A phenylalanine on a helix, with a second one on a nearby strand, gives this target site an aromatic, water-avoiding face. The target is a DUF4426 domain-containing protein from an unclassified Photobacterium, and the binder is a 66-residue minibinder.

Target sequence: MKQLLVALIVLCSMSFPVSAEQLKNIGELEVHYSTFPSTFLTPDVAKTYRIQRSRYSALINVTVLDTSAEGKPAVAALVKGTARNLIGNQKDLNFREIREGDAIYYIAELTHANEERFRFNIDVSRQSTNGNIQFEQTYFSE

Starting binder: GELKERKMTVKLKDGKTVTVKIRYYEDSEDSTYYVYVYDDDGELIKEYEVKSLSLFEIFQIIISLQ

Predicted starting complex, target first:
Amino acid sequence: MKQLLVALIVLCSMSFPVSAEQLKNIGELEVHYSTFPSTFLTPDVAKTYRIQRSRYSALINVTVLDTSAEGKPAVAALVKGTARNLIGNQKDLNFREIREGDAIYYIAELTHANEERFRFNIDVSRQSTNGNIQFEQTYFSE
Amino acid sequence: GELKERKMTVKLKDGKTVTVKIRYYEDSEDSTYYVYVYDDDGELIKEYEVKSLSLFEIFQIIISLQ
């Protein structure tokens, strides 16, 4: 019997050495976020969504669920953000909405150097609900 | 078809990492993807197969590690 380990993308924000947060509640919204190398996509999926696969790029995914509705359906939201490296260079994150069935994903591509660390600042809003996600991630080009 | 492999590293809550490898045969009519998860000691802790690797399946793999 295989055991599933609880996995979390580690977030290093501000003054706390914390495990990566991949879920944040913002009012009635449940916001899930993750990041992974663009090379994790198969060529077919990357082609379908016009994502460039490269060892120098990563994807950031944000998914917004409405907990006030039955079944916590995915809902559209405004997702904006930046990634700032340790020397202060900032990149704007251009989130595209991608729909698969009832799922709604907001995906941004981020180019990075080997061992480059970014601090993320992502705003999520829907109707009168607004919130912010902050996390840190180091990327490797292998 | 030729066997291909993709991998990523995921950092767990406790600071440990796991490696996820996905293997598949390129240009095969059978779209089976073989998923393997290893701990940071190199021990296989999870394996299974999926018929497709859409964005949904990729995110389900990532979520299941958490």

Every structure and outcome here is computed, not measured, with each predicted complex judged at its interface. Each round makes swaps in the template, the best binder so far.

## Round 1: Glu47Val

Glu47Val may render the binder less potent at binding the target than the template. It removes a negative charge from the fourth strand, but neither version docks reliably in the model, so contacts cannot explain the drop.

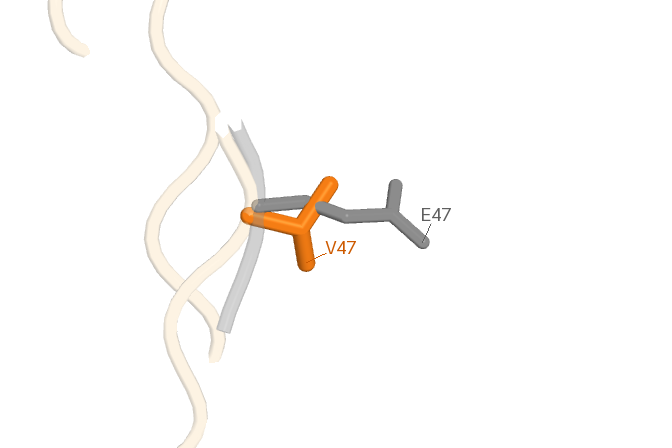
Glu47Val, with the old binder overlaid on the new pose, the old side chain gray and the new orange; target residues, blue in these close-ups, are too distant to appear. These views use one predicted model apiece and draw its polar contacts as dashes; some don't hold up in repeat predictions, and the text doesn't count them.

## Round 2: Tyr24Trp and Leu53Tyr

Versus the template, the Tyr24Trp and Leu53Tyr variant is probably the weaker binder. Larger aromatic side chains on the second and fourth strands leave its placement just as uncertain.

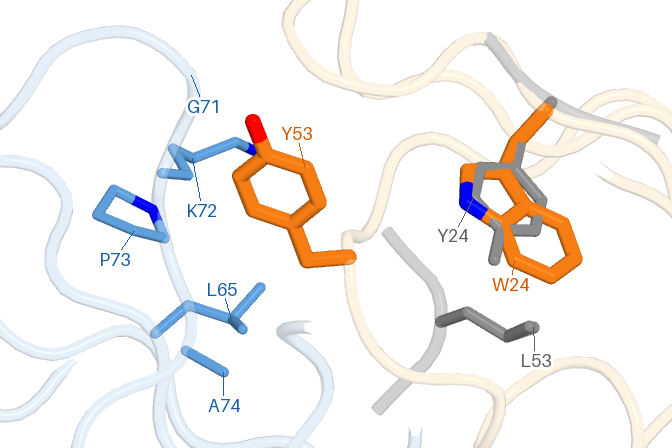
Tyr24Trp and Leu53Tyr, with the old binder overlaid on the new pose, near target Leu65, Lys72 and Pro73.

## Round 3: Glu47Asp and Leu53Gln

Computed scoring places Glu47Asp with Leu53Gln below the template. A shorter acid and a polar replacement for leucine, both on the fourth strand, again yield no dependable complex to interpret. The starting design stays.

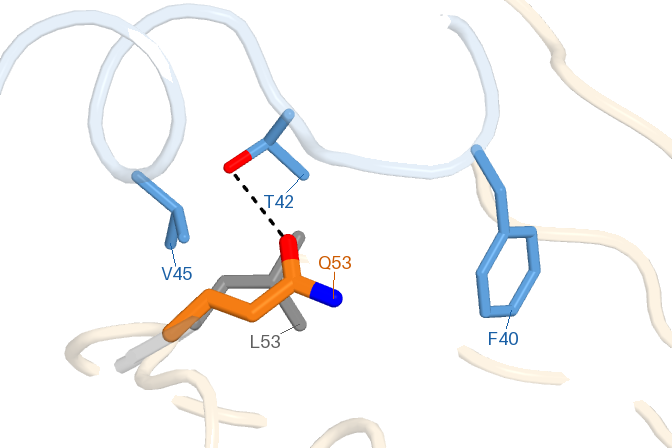
Leu53Gln near target Phe40, Thr42 and Val45.

## Round 4: Ile63Arg

Ile63Arg is predicted to make the binder far more potent than the template. A credible complex now emerges, in which Arg63, on the binder's helix, lies against target Glu21 and His32 and forms a salt bridge with Glu21. That charge pairing, impossible for isoleucine, may fix the binder in place. This becomes the template.

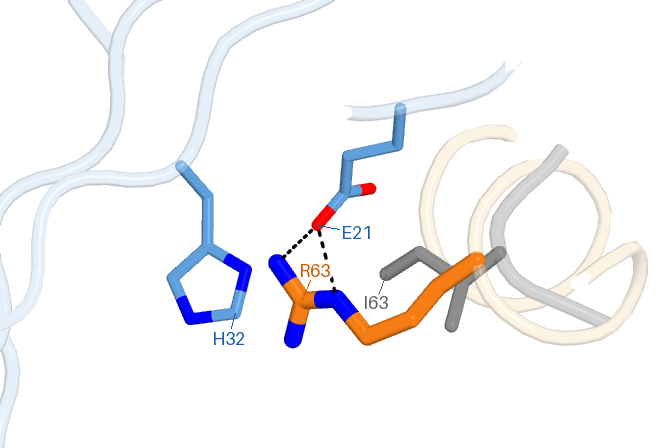
Ile63Arg with target Glu21 and His32.

## Round 5: Gln66Asn

The Gln66Asn variant probably binds about as well as the template. The binder's terminal glutamine has no lasting target contact, whereas asparagine hydrogen-bonds to the backbone of target Glu21. Binder Val20 also meets target Phe40. Neither addition registers as a gain, and the template stays.

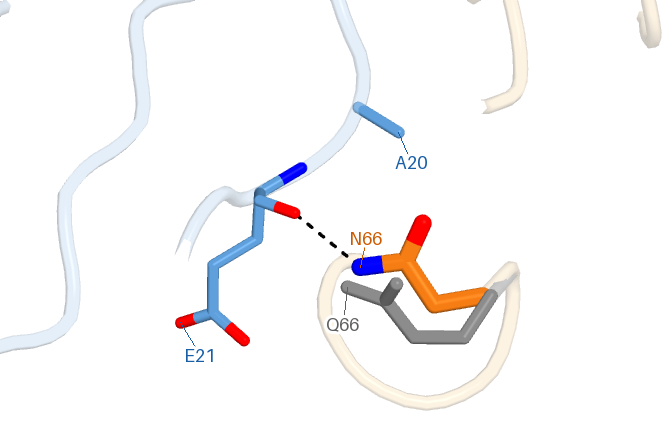
Gln66Asn beside target Ala20 and Glu21.

## Round 6: Met8Ile and Arg63Asn

Modelling ranks Met8Ile with Arg63Asn far below the template. On the first strand, Ile8 retains methionine's contacts with target Phe36, Pro37 and Phe40 and adds Val18. Short, neutral Asn63 still touches target Glu21 but loses the salt bridge and His32. The missing charge is the likelier cause, though the swaps are not separated.

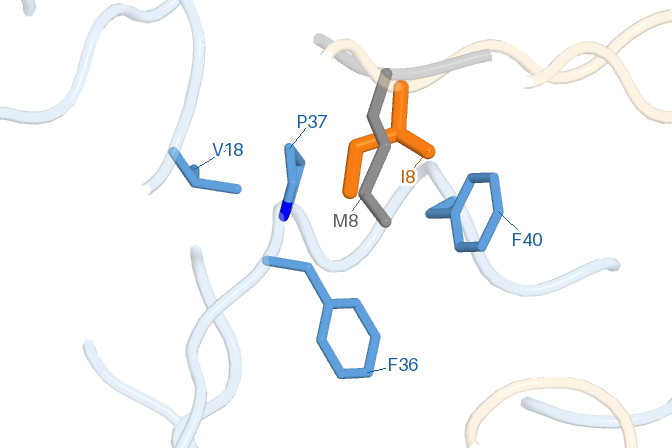
Met8Ile with target Val18, Phe36, Pro37 and Phe40.

## Round 7: Lys11Leu

Lys11Leu may make the binder more potent than the template. Both residues rest on target Pro17 and form backbone hydrogen bonds with target Val18 and Ala20, pairing the binder's first strand with this loop. Leucine plausibly suits the nonpolar proline ring better than a charged lysine does, and binder Val20 gains contact with target Phe40. Leu11 is carried forward.

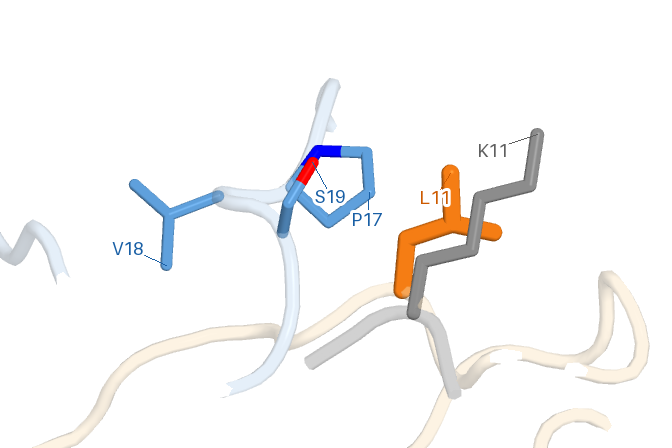
Lys11Leu beside target Pro17, Val18 and Ser19.

## Round 8: Thr9Ser and Ile58Met

Against the template, Thr9Ser with Ile58Met probably gives the weaker binder. Ser9 preserves the contact with target Pro17 and the backbone bond to Val18. On the helix, Met58 keeps isoleucine's target partners, Phe40, Leu41 and Val45. Binder Ile62 even gains target Phe40, so the contacts leave the decline unexplained.

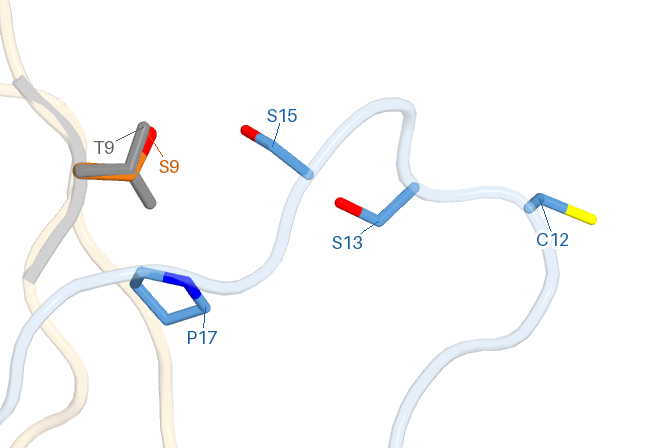
Thr9Ser near target Cys12, Ser13, Ser15 and Pro17.

## Round 9: Ile62Gly

Ile62Gly scores far below the template in the prediction. Isoleucine sits against target Phe36, while glycine merely grazes Glu21. Binder Ile58 also loses target Val45, and binder Arg63 loses His32. Glycine probably both leaves a hydrophobic gap and loosens the helix.

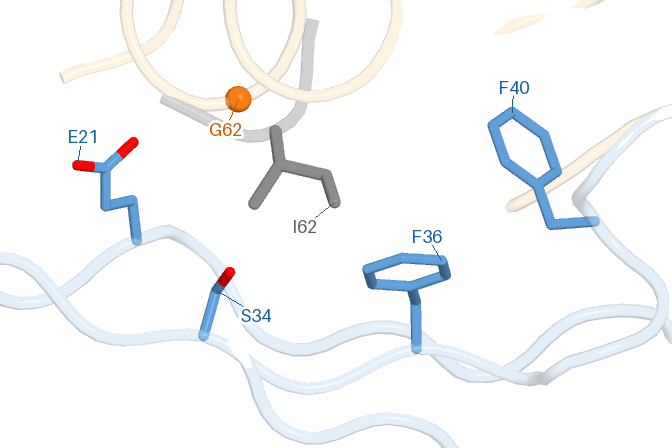
Ile62Gly with target Glu21, Ser34, Phe36 and Phe40.

## Round 10: Glu43Asp

Glu43Asp is expected to leave potency about where the template has it. Neither acid makes lasting contact with the target from this binder loop, and the swap is not kept.

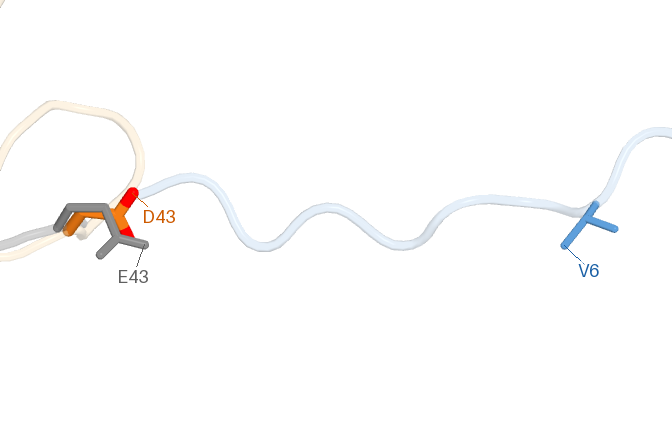
Glu43Asp with target Val6.

## Round 11: Leu53Met and Leu55Glu

Versus the template, Leu53Met with Leu55Glu is probably a far weaker binder. Leu53 only brushes target Thr42 and Val45, but Leu55, on the helix, nestles among target Val45, Tyr49, Ile98 and Tyr105, its backbone hydrogen-bonded to Glu100. After the swaps, the model cannot place the binder reliably. An acid in that greasy pocket, beside another acid, is the natural suspect.

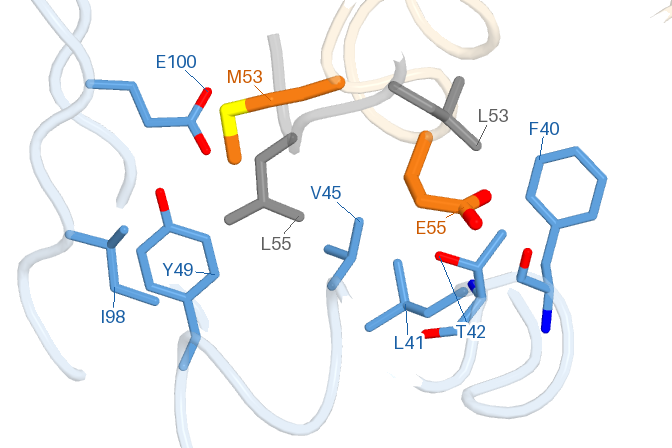
Leu53Met and Leu55Glu, overlaid on the earlier pose, with target residues including Val45, Tyr49, Ile98 and Glu100.

## Round 12: Lys7Leu and Leu11Tyr

Computed scoring puts Lys7Leu with Leu11Tyr below the template. Position 7 only skims the target with either side chain. Tyr11 keeps leucine's contact with target Pro17 and its backbone bonds, and binder Thr9 adds hydrogen bonds to target Ser15. The contacts do not account for this loss.

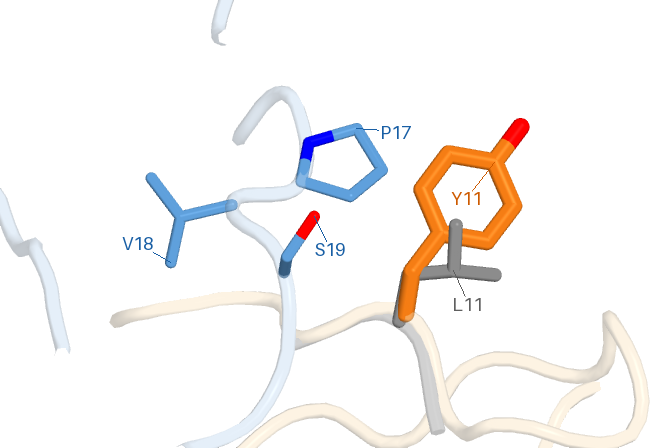
Leu11Tyr beside target Pro17, Val18 and Ser19.

## Round 13: Glu43Arg

Glu43Arg may leave the binder as potent as the template. Reversing the charge creates no stable contact, consistent with this loop position lying outside the interface. Glu43 stays.

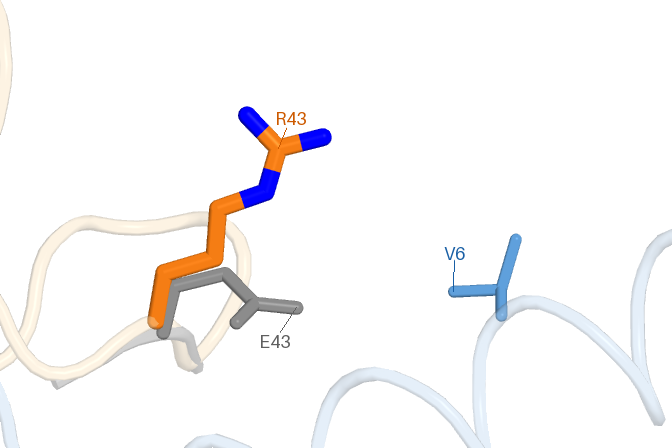
Glu43Arg with target Val6.

## Round 14: Tyr38Ile and Leu53Met

Compared with the template, Tyr38Ile with Leu53Met is probably the stronger binder. On the third strand, Ile38 gives up tyrosine's faint touch on target Ile9. Flexible Met53 settles onto target Val45, which leucine only brushed. Binder Leu55 gains target Ile107, and binder Ile58 trades target Val45 for Phe36.

A snugger hydrophobic fit may be responsible, though neither swap can take sole credit. Both enter the template, and methionine's presence here strengthens the case against Glu55 in round 11.

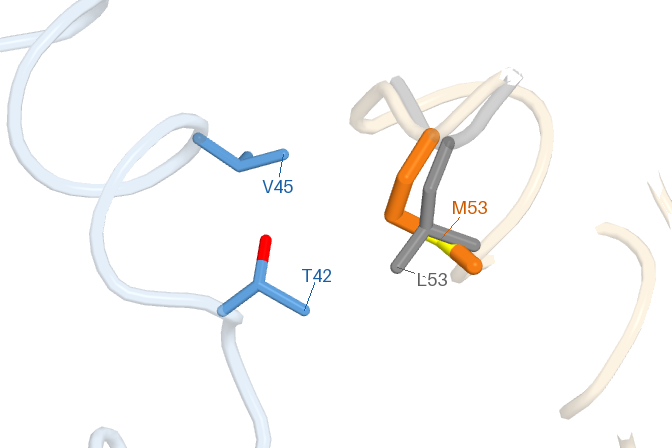
Leu53Met with target Thr42 and Val45.

## Round 15: Val10Tyr

The model places Val10Tyr far below the template. Tyrosine keeps valine's contact with target Ala20 and adds Val18, but binder Arg6 loses target Pro43 and binder Arg63 loses His32. The bulky ring may wedge the first strand into a poorer position.

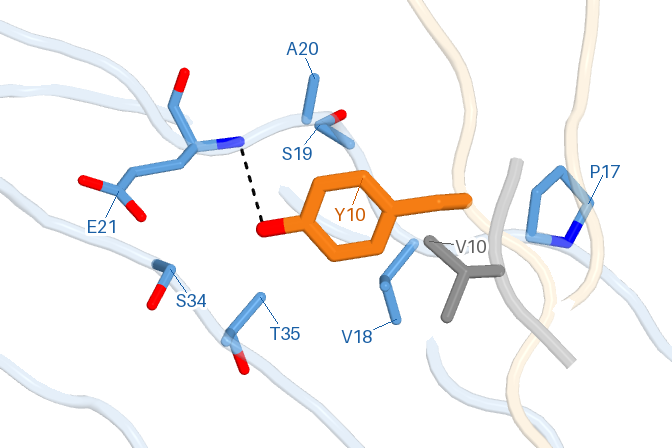
Val10Tyr with target Pro17 through Glu21, Ser34 and Thr35.

## Round 16: Met53Ser and Ile58Phe

Met53Ser with Ile58Phe is predicted to be far less potent than the template. Small, polar Ser53 hardly reaches target Val45. Phe58 meets the same target residues as isoleucine, Phe36, Phe40 and Leu41, but binder Leu55 loses target Ile107 and binder Ile62 loses Phe36. Lost packing at 53, crowding at 58, or both could outweigh a new hydrogen bond from binder Tyr24 to target Arg53.

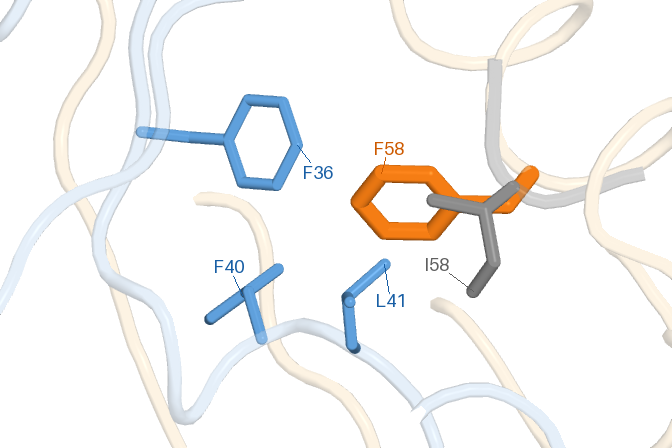
Ile58Phe with target Phe36, Phe40 and Leu41.

## Round 17: Met8Gly

Beside the template, Met8Gly is probably much the weaker binder. Methionine spans target Phe36, Pro37 and Phe40, and with glycine no trustworthy docking remains. The side chain appears to be an anchor, although glycine may also destabilize the strand.

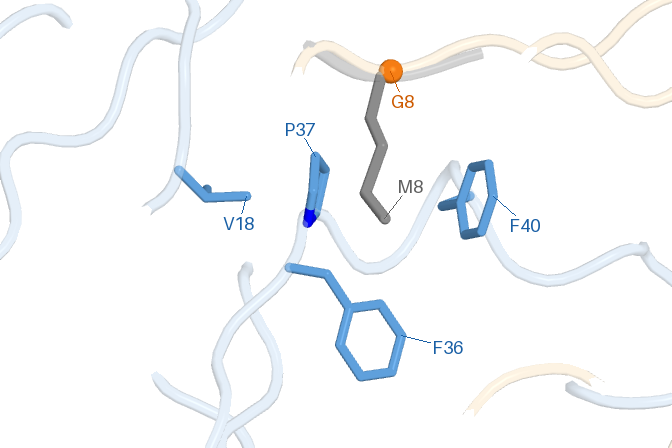
Met8Gly, overlaid on the earlier pose, with target Val18, Phe36, Pro37 and Phe40.

## Round 18: Lys7Pro and Ile62Leu

Predicted scoring sets Lys7Pro with Ile62Leu below the template. Pro7 grazes target Phe40 as lysine does, and Leu62 still meets target Phe36. However, binder Arg6 loses target Pro43 and binder Ile58 loses Phe36. Proline may distort the strand, or leucine may shift the helix's packing.

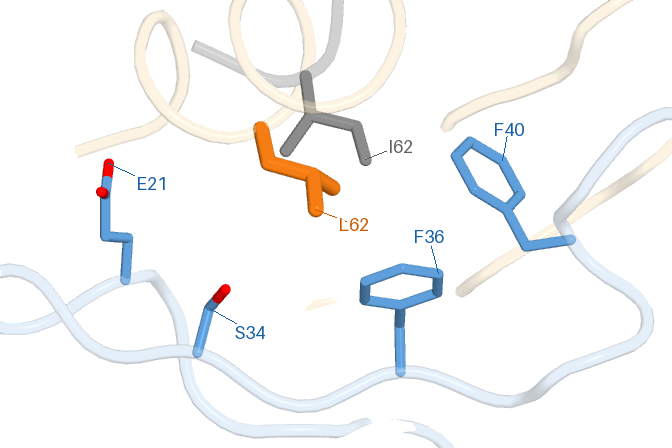
Ile62Leu with target Glu21, Ser34, Phe36 and Phe40.

## Round 19: Phe59Val and Arg63Lys

Phe59Val with Arg63Lys may render the binder about as potent as the template. On the helix, Phe59 touches target Phe36, Asn61, Tyr105 and Ile107, while valine retains only Tyr105. Lys63 preserves the salt bridge to target Glu21 and hydrogen-bonds to His32. Either both swaps are tolerated or their effects cancel. The template stays.

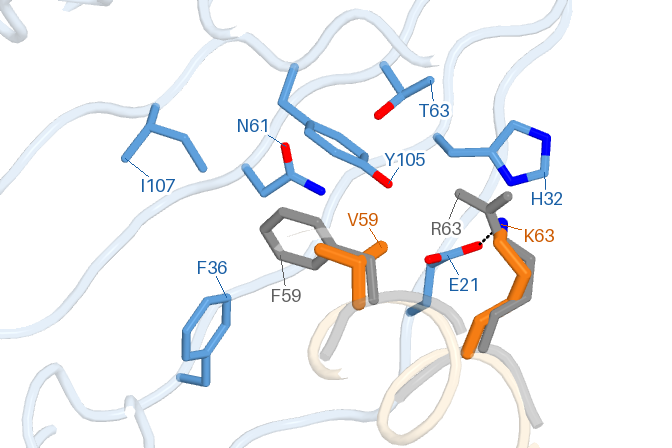
Phe59Val and Arg63Lys with target residues including Glu21, His32, Phe36 and Tyr105.

## What the target wants

The best design carries Lys11Leu, Tyr38Ile, Leu53Met and Ile63Arg. It has a confidently modelled interface and is predicted to bind far better than the start.

Final binder: GELKERKMTVLLKDGKTVTVKIRYYEDSEDSTYYVYVIDDDGELIKEYEVKSMSLFEIFQIIRSLQ

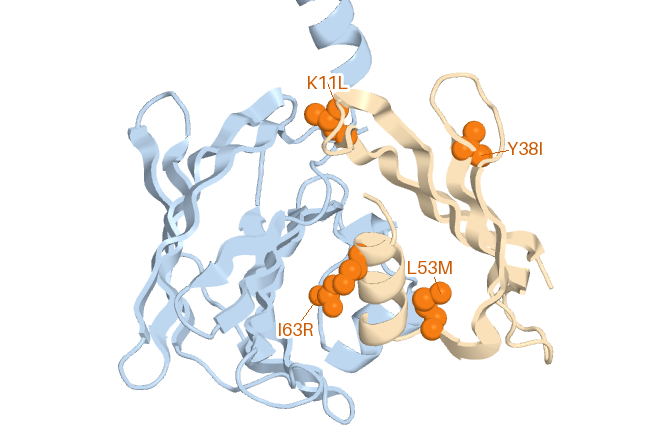
The whole final complex, with the target pale blue, the binder pale orange and side chains changed from the start as orange spheres.

The predictions favor hydrophobic cover for target Phe36 and Phe40, supplied by binder Met8, Ile58 and Ile62. Nearby, they favor Leu55 in the pocket lined by target Tyr49, Ile98 and Tyr105, and Met53 against target Val45. Binder Phe59 adds packing but seems replaceable, at least alongside Lys63.

At binder position 63, they favor a long, positive side chain facing target Glu21. The first strand does best paired by its backbone with target Val18 and Ala20, with a compact valine at 10 and leucine at 11. Binder positions 43 and 66 make little difference in the swaps tried.

The models argue against glycine at binder positions 8 and 62 and a bulky ring at 10. On evidence from paired swaps, they also disfavor an acid at 55 and a short, neutral residue at 63. Extra contacts alone do not ensure a better predicted binder.